Interviewer: The target is a bacterial PIN domain-containing protein: MYLLDTDHISILDRGGQQAQQLLKKLAAITSSEVATTIITYEEQMRGWLSYIAKTSSIETQVVAYRRLEKHLANYRTIPIVGFDEKAGQVFQELRVTYPRLGSMDLKIAAISMVNQAILLTRNLSDFGQIAGLRAEDWTITGN

The starting binder is an antibody Fv: VH: QVQLVQSGAEVKKPGASVKVSCKAFGYISPFELFHWVRQAPGQGLEWVGWINIEIDVTNYAQKFQGRVTMTRDTSISTAYMELSRLRSDDTAVYYCARSYFFKNGGLIWGQGTMVTVSS VL: DIQMTQSPSSVSASVGDRVTIACRASESLRNYLNWYQQRPGKAPQLLIYAASRLKSGVPSRFSGSGSGTDFTLTINSLQPEDFATYYCQQGRKDPLTFGGGTKLEIK

A model of the two together, with the target as the first chain:
Amino acid sequence: MYLLDTDHISILDRGGQQAQQLLKKLAAITSSEVATTIITYEEQMRGWLSYIAKTSSIETQVVAYRRLEKHLANYRTIPIVGFDEKAGQVFQELRVTYPRLGSMDLKIAAISMVNQAILLTRNLSDFGQIAGLRAEDWTITGN
Amino acid sequence: QVQLVQSGAEVKKPGASVKVSCKAFGYISPFELFHWVRQAPGQGLEWVGWINIEIDVTNYAQKFQGRVTMTRDTSISTAYMELSRLRSDDTAVYYCARSYFFKNGGLIWGQGTMVTVSS
Amino acid sequence: DIQMTQSPSSVSASVGDRVTIACRASESLRNYLNWYQQRPGKAPQLLIYAASRLKSGVPSRFSGSGSGTDFTLTINSLQPEDFATYYCQQGRKDPLTFGGGTKLEIK
Repeated sequence: MYLLDTDHISILDRGGQQAQQLLKKLAAITSSEVATTIITYEEQMRGWLSYIAKTSSIETQVVAYRRLEKHLANYRTIPIVGFDEKAGQVFQELRVTYPRLGSMDLKIAAISMVNQAILLTRNLSDFGQIAGLRAEDWTITGN
Repeated sequence: QVQLVQSGAEVKKPGASVKVSCKAFGYISPFELFHWVRQAPGQGLEWVGWINIEIDVTNYAQKFQGRVTMTRDTSISTAYMELSRLRSDDTAVYYCARSYFFKNGGLIWGQGTMVTVSS
Repeated sequence: DIQMTQSPSSVSASVGDRVTIACRASESLRNYLNWYQQRPGKAPQLLIYAASRLKSGVPSRFSGSGSGTDFTLTINSLQPEDFATYYCQQGRKDPLTFGGGTKLEIK
């Protein structure tokens, strides 16, 4: 199983050359073995709620809510792995061991470890510190 | 409700090209794939390839590499398949079908386009 | 490429019969196996996805089972509209591949 972190999902949402290269890599392994976490969903939702809160005209609000509808529709197509009791227990252990890493990242790591997954992320500097976590960056171009 | 509508039947001579269109209705996610699958008369189903129309990425079956080109027009939510250097054994119904890239939800098919290649 | 072997190639049955159709893959699909019905002159229609999930609007007399390499489509109590050709299809890897089809004919 491969789990897409927020940065990998965002690249696919924006499109362009990085999205094209990432999509080709994902097609090589099969779309049925790819998912994201509920924490990634939470992070993207926080960003969208903040964006909506900054709109001032009805015209910009209409556009913002249409984009929110598309965001919801996209998540209907992506499998989501939840934060269950076992992930919660692993998260508590990780928080003790890695007190300087962010709580959201540690929740993503816990979900990934409980599911024996490979986490796809650009943040190898943080995730690479976590013993027993497999993390890879598939947004690197070339080769 | 109808999801995919394809262009009408085509009759072509050997050596010509054909371009089939597939118009999608409703929301299109950047995670969706538009497949092309053909069926020769009385035969089974053969995958030709897919396009992601949002980001313009394609993947073709090896058999069709060099003869098939898949394109799109995002302003009208339409995918295209062009097959060149037609032969009589390219006579088939050509289907477009959509799927979600990350979710195993199966294929939802258009009505098909008959392409006849004869001298 | 994942080879799909579908059996039987044809079956003759009566209205009210129970029919099973088998599909075997050359490597594990886990549950990424779909079933389609194709009536003469029509496009294929999705019946079953993810090996066992019934598409919305498909009658409950259709069911799918199996995982890994061996899968079965079952039709309980055949109806006249069920006489068609059935295809399995793997959705795990490109190129997408289909079984050879099973023609279900009136006895």

How does it sit?

Designer: Nothing here is measured in a lab: the structures are computed, and each effect is judged from the modelled interface. Numbering is sequential along each chain. Heavy-chain CDR-H1 lies against the target helix bearing K70 and N74, and CDR-H2 against the helix bearing Q20 and L23. CDR-H3 reaches hydrophobic target residues including L26, V34 and I78, while the light chain meets the target loop from T30 to E33.

Interviewer: The first variant pairs heavy-chain D56T with light-chain Y32E. What happens?

Designer: D56 grazes target Q20, while Y32 rests on target S32 and hydrogen-bonds to its backbone. Predicted binding is sharply reduced, with no reliable pose. A glutamate near target E33 may be repelled, though the two substitutions cannot be separated.

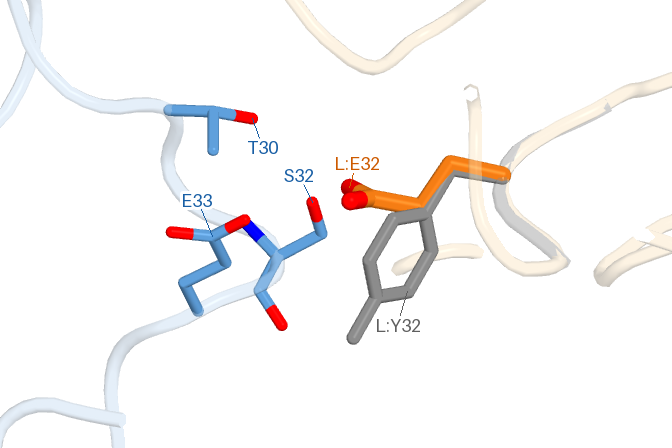
Light-chain Y32E is overlaid on the starting pose, with the old side chain gray, the new one orange, and target T30, S32 and E33 blue. Only one of the repeated predictions is pictured each time, with dashes for its possible hydrogen bonds; the discussion ignores those that don't recur across predictions.

Interviewer: What about heavy-chain Y27N and D56H with light-chain Y32H?

Designer: Besides those same two positions, this changes Y27, which lies against target K70 and A73 and hydrogen-bonds to N74. Again predicted binding is greatly reduced, and the placement is uncertain. Asparagine may be too short to replace tyrosine's contacts.

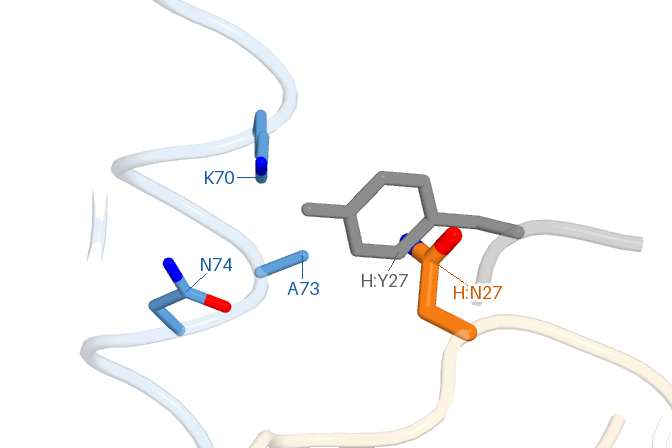
Heavy-chain Y27N is shown beside target K70, A73 and N74.

Interviewer: And heavy-chain V57E with light-chain Y32T?

Designer: V57 nestles against target Q20, L23 and K24, and Y32 against target S32. The pair leaves predicted binding much reduced, without a dependable pose. Putting a charge against target L23 could be costly, even with K24 nearby.

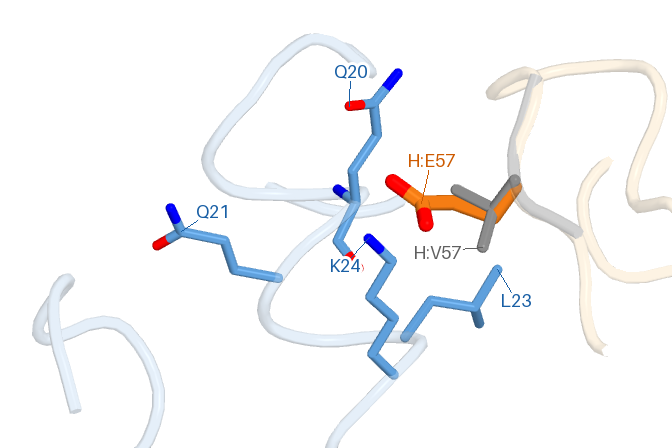
Heavy-chain V57E is overlaid on the starting pose near target Q20, L23 and K24.

Interviewer: How do heavy-chain S29V and K103H fare with light-chain K93T?

Designer: S29 hydrogen-bonds to target N74. K103 bonds to the backbone of target R76 and leans on T77, while K93 only brushes target T30. Predicted binding is steeply reduced, and no convincing complex forms. Valine lacks serine's hydroxyl and histidine lacks lysine's reach, so both hydrogen bonds may be lost.

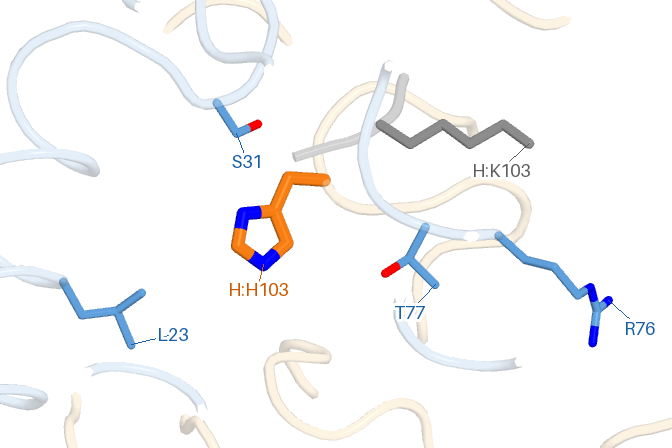
Heavy-chain K103H is overlaid on the starting pose near target R76 and T77.

Interviewer: What does heavy-chain F101L do alone?

Designer: F101 contacts target L23, L26, A27 and S31, with a backbone hydrogen bond to S31. Predicted binding is greatly improved, making this the current lead. Leucine keeps only L23 and A27, but heavy-chain S29 now touches and hydrogen-bonds to target T77, and the heavy-chain D56 backbone bonds to target Q20. A smaller hydrophobic residue probably lets the neighbouring loops settle better.

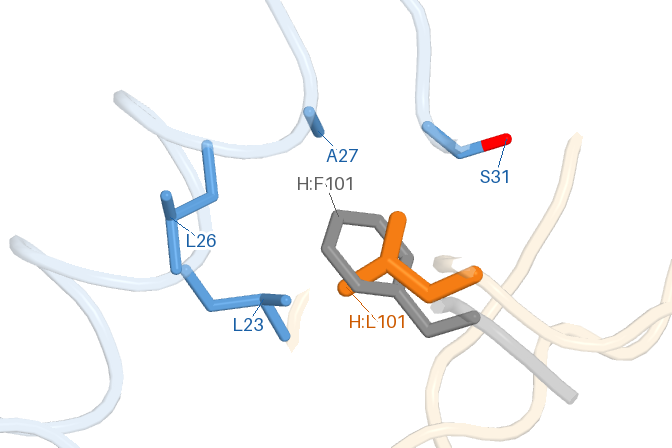
Heavy-chain F101L is shown with target L23, L26, A27 and S31.

Interviewer: From that lead, what about heavy-chain S29Q and L101N?

Designer: S29 holds target T77, and L101 touches target L23 and A27. Predicted binding is heavily reduced, leaving no trustworthy pose. Glutamine may crowd serine's site, and asparagine, though near leucine in size, would bring a polar amide to a greasy surface.

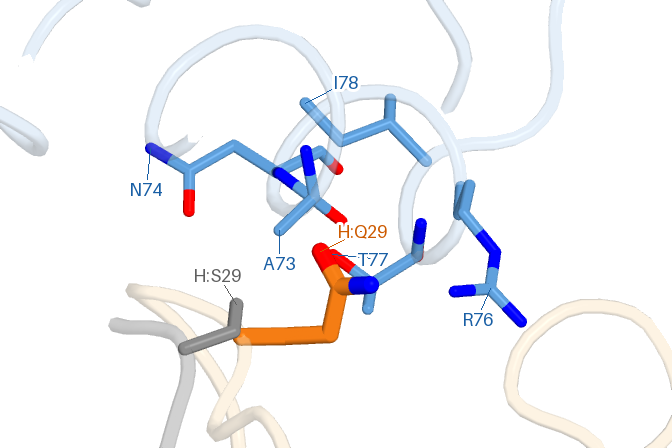
Heavy-chain S29Q is overlaid on the lead's pose near target A73, N74 and T77.

Interviewer: Take heavy-chain P30I with light-chain L29I and Y32R.

Designer: P30 touches target N74, L29 has no lasting contact, and Y32 rests on target S32. Predicted binding is improved, so all three carry forward. I30 reaches target L12, D13 and N74, with a backbone hydrogen bond to N74. I29 stays out of contact, and R32 only skims target S32. Heavy-chain Y27 trades its old partners for target E69, and heavy-chain E54 gains a salt bridge to target K70. Isoleucine offers hydrophobic bulk and a backbone NH that proline lacks, a plausible cause, although no variant isolates it.

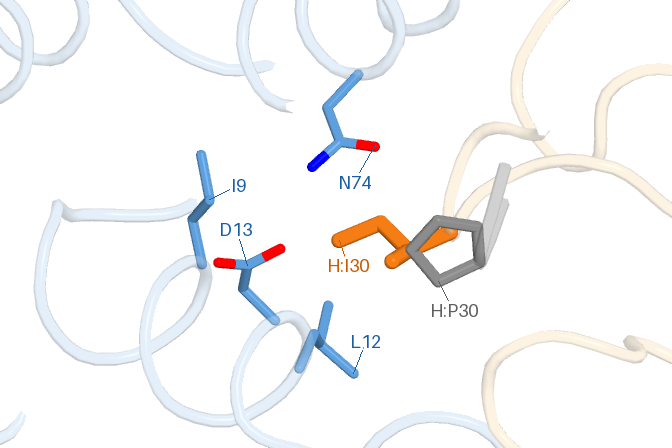
Heavy-chain P30I is shown with target I9, L12, D13 and N74.

Interviewer: What follows from heavy-chain S29F, V57Y and L101F?

Designer: S29 bonds to target T77, V57 meets target Q20, L23 and K24, and L101 meets target L23 and A27. With these rings, predicted binding is strongly reduced and the pose is unresolved. Crowding seems likely, though only phenylalanine at 101 has separate evidence against it.

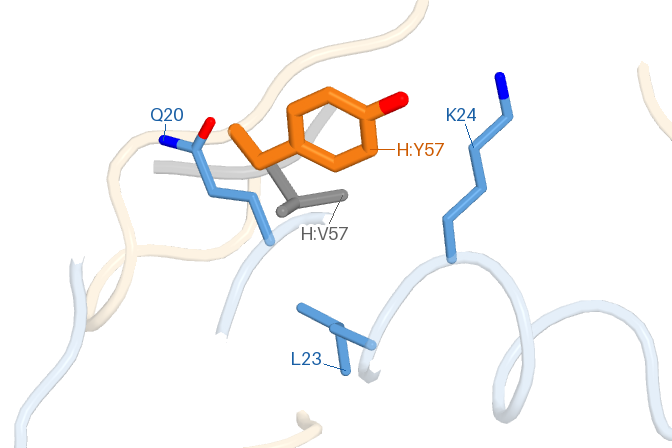
Heavy-chain V57Y is shown beside target Q20, L23 and K24.

Interviewer: And heavy-chain F102Y, which adds one hydroxyl?

Designer: F102 sits among target L26, V34 and I78. Predicted binding is reduced. Tyrosine touches the same three residues, so the cost probably comes from burying a polar group among hydrophobic side chains.

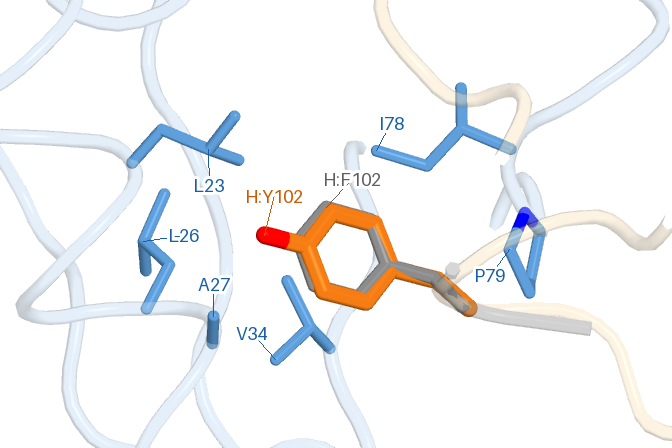
Heavy-chain F102Y is shown with target L26, V34 and I78.

Interviewer: How about heavy-chain Y27N, F31I and L101R?

Designer: Y27 touches and hydrogen-bonds to target E69, F31 covers target L12, N74 and I78, and L101 meets target L23 and A27. Predicted binding is reduced by a wide margin, with no credible placement. Arginine's charge may suit that hydrophobic patch poorly, and losing two rings could add to the cost.

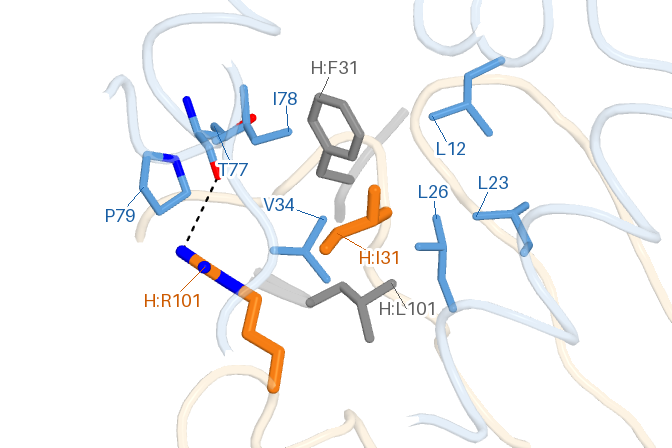
Heavy-chain F31I and L101R are shown with target L12, L23, L26 and I78.

Interviewer: What happens with heavy-chain E54Q?

Designer: E54 forms the salt bridge with target K70. Predicted binding is essentially unchanged, and the lead keeps glutamate. Glutamine makes no lasting contact, suggesting the bridge adds little, perhaps because water serves those charges about as well.

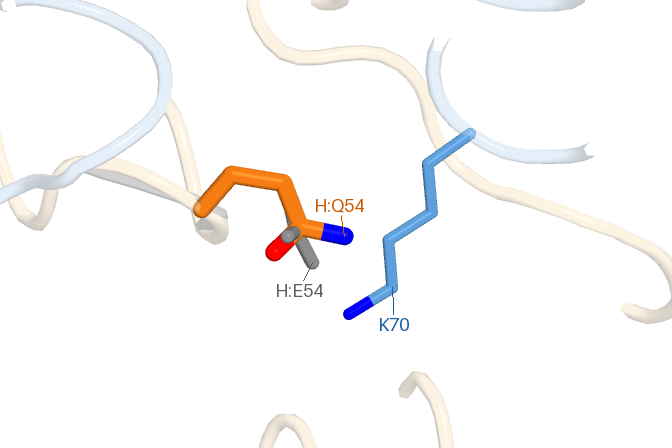
Heavy-chain E54Q is shown beside target K70.

Interviewer: And heavy-chain F31Q and W50M with light-chain R92H?

Designer: F31 covers target L12, N74 and I78, W50 lies on target A27, and R92 now only grazes target T30 and S31. Here predicted binding is severely reduced, and the contacts cannot be reliably read. Lost aromatic packing is a reasonable guess.

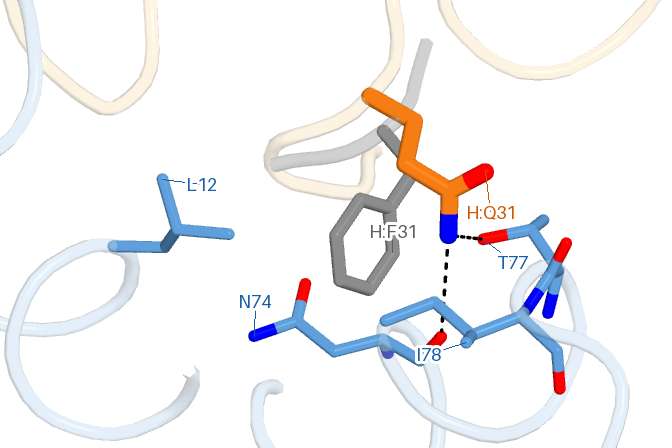
Heavy-chain F31Q is shown with target L12, N74, T77 and I78.

Interviewer: What about light-chain R30T?

Designer: R30 hydrogen-bonds to the backbone of target S31. Predicted binding stays about level, so the current lead stands. Threonine loses that contact, but hydrogen bonds appear from the heavy-chain D56 backbone to target Q20 and from light-chain R92 to the target T30 backbone, possibly compensating.

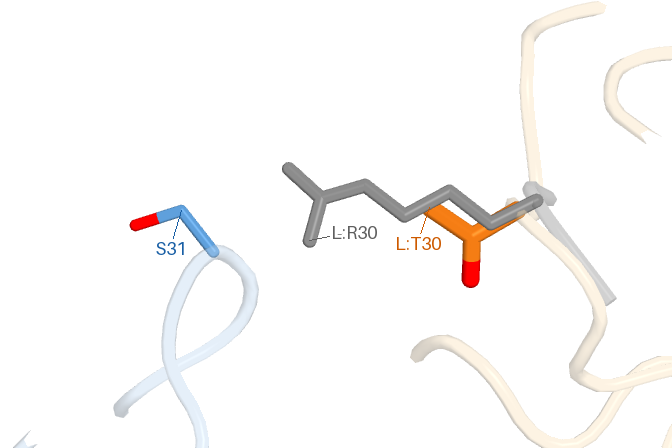
Light-chain R30T is shown beside target S31.

Interviewer: And light-chain R30Y with heavy-chain G105R?

Designer: R30 has that bond to target S31, while G105 makes no consistent contact. Predicted binding is improved, and this becomes the current lead. Y30 lies against target S31, whereas R105 finds no stable partner on the target. Heavy-chain E32 now touches target T77, the heavy-chain D56 backbone bonds to target Q20, and light-chain R32 bonds to the target S32 backbone. The ring may seat the light chain better, but an indirect effect of R105 is also possible.

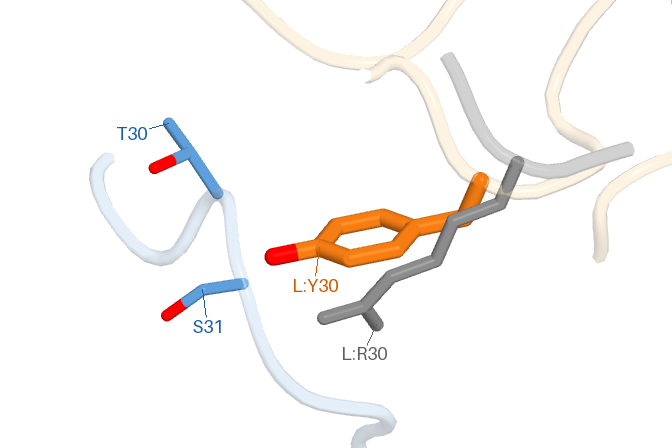
Light-chain R30Y is shown with target T30 and S31.

Interviewer: Which design ranks highest overall?

Designer: That one, with predicted binding greatly improved over the start. It carries heavy-chain P30I, F101L and G105R, plus light-chain L29I, R30Y and Y32R: VH: QVQLVQSGAEVKKPGASVKVSCKAFGYISIFELFHWVRQAPGQGLEWVGWINIEIDVTNYAQKFQGRVTMTRDTSISTAYMELSRLRSDDTAVYYCARSYLFKNRGLIWGQGTMVTVSS VL: DIQMTQSPSSVSASVGDRVTIACRASESIYNRLNWYQQRPGKAPQLLIYAASRLKSGVPSRFSGSGSGTDFTLTINSLQPEDFATYYCQQGRKDPLTFGGGTKLEIK

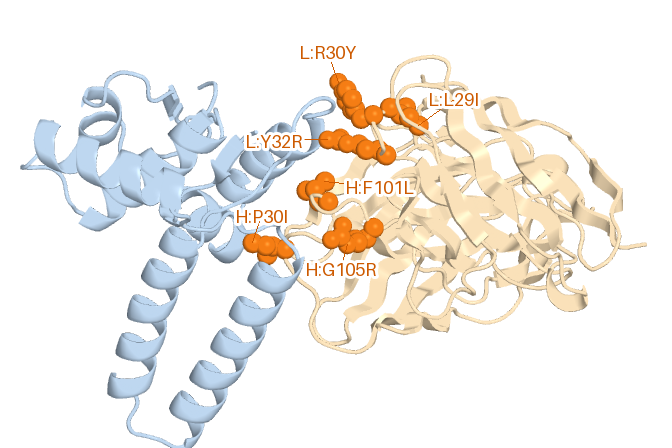
The final complex shows the target in pale blue and the binder in pale orange, with side chains that differ from the start as orange spheres.

Interviewer: So what does this target want from a binder?

Designer: The predictions favor well-fitted hydrophobic side chains against target L12, L23, L26, A27, V34 and I78. The clearest evidence is in heavy-chain CDR-H3: leucine over phenylalanine at 101, and phenylalanine over tyrosine at 102.

Combined substitutions suggest, less firmly, keeping heavy-chain I30, F31, W50 and V57 for packing, with Y27, a small S29 and a long K103 supplying hydrogen bonds. Light-chain Y30 and R32 appear to suit the target loop around S31 and S32. The charges of heavy-chain E54 and light-chain R30 seem dispensable.

The predictions argue against polar or charged groups on the hydrophobic patch and, more tentatively, against bulky rings at heavy-chain 29 and 57 or an acidic residue at light-chain 32.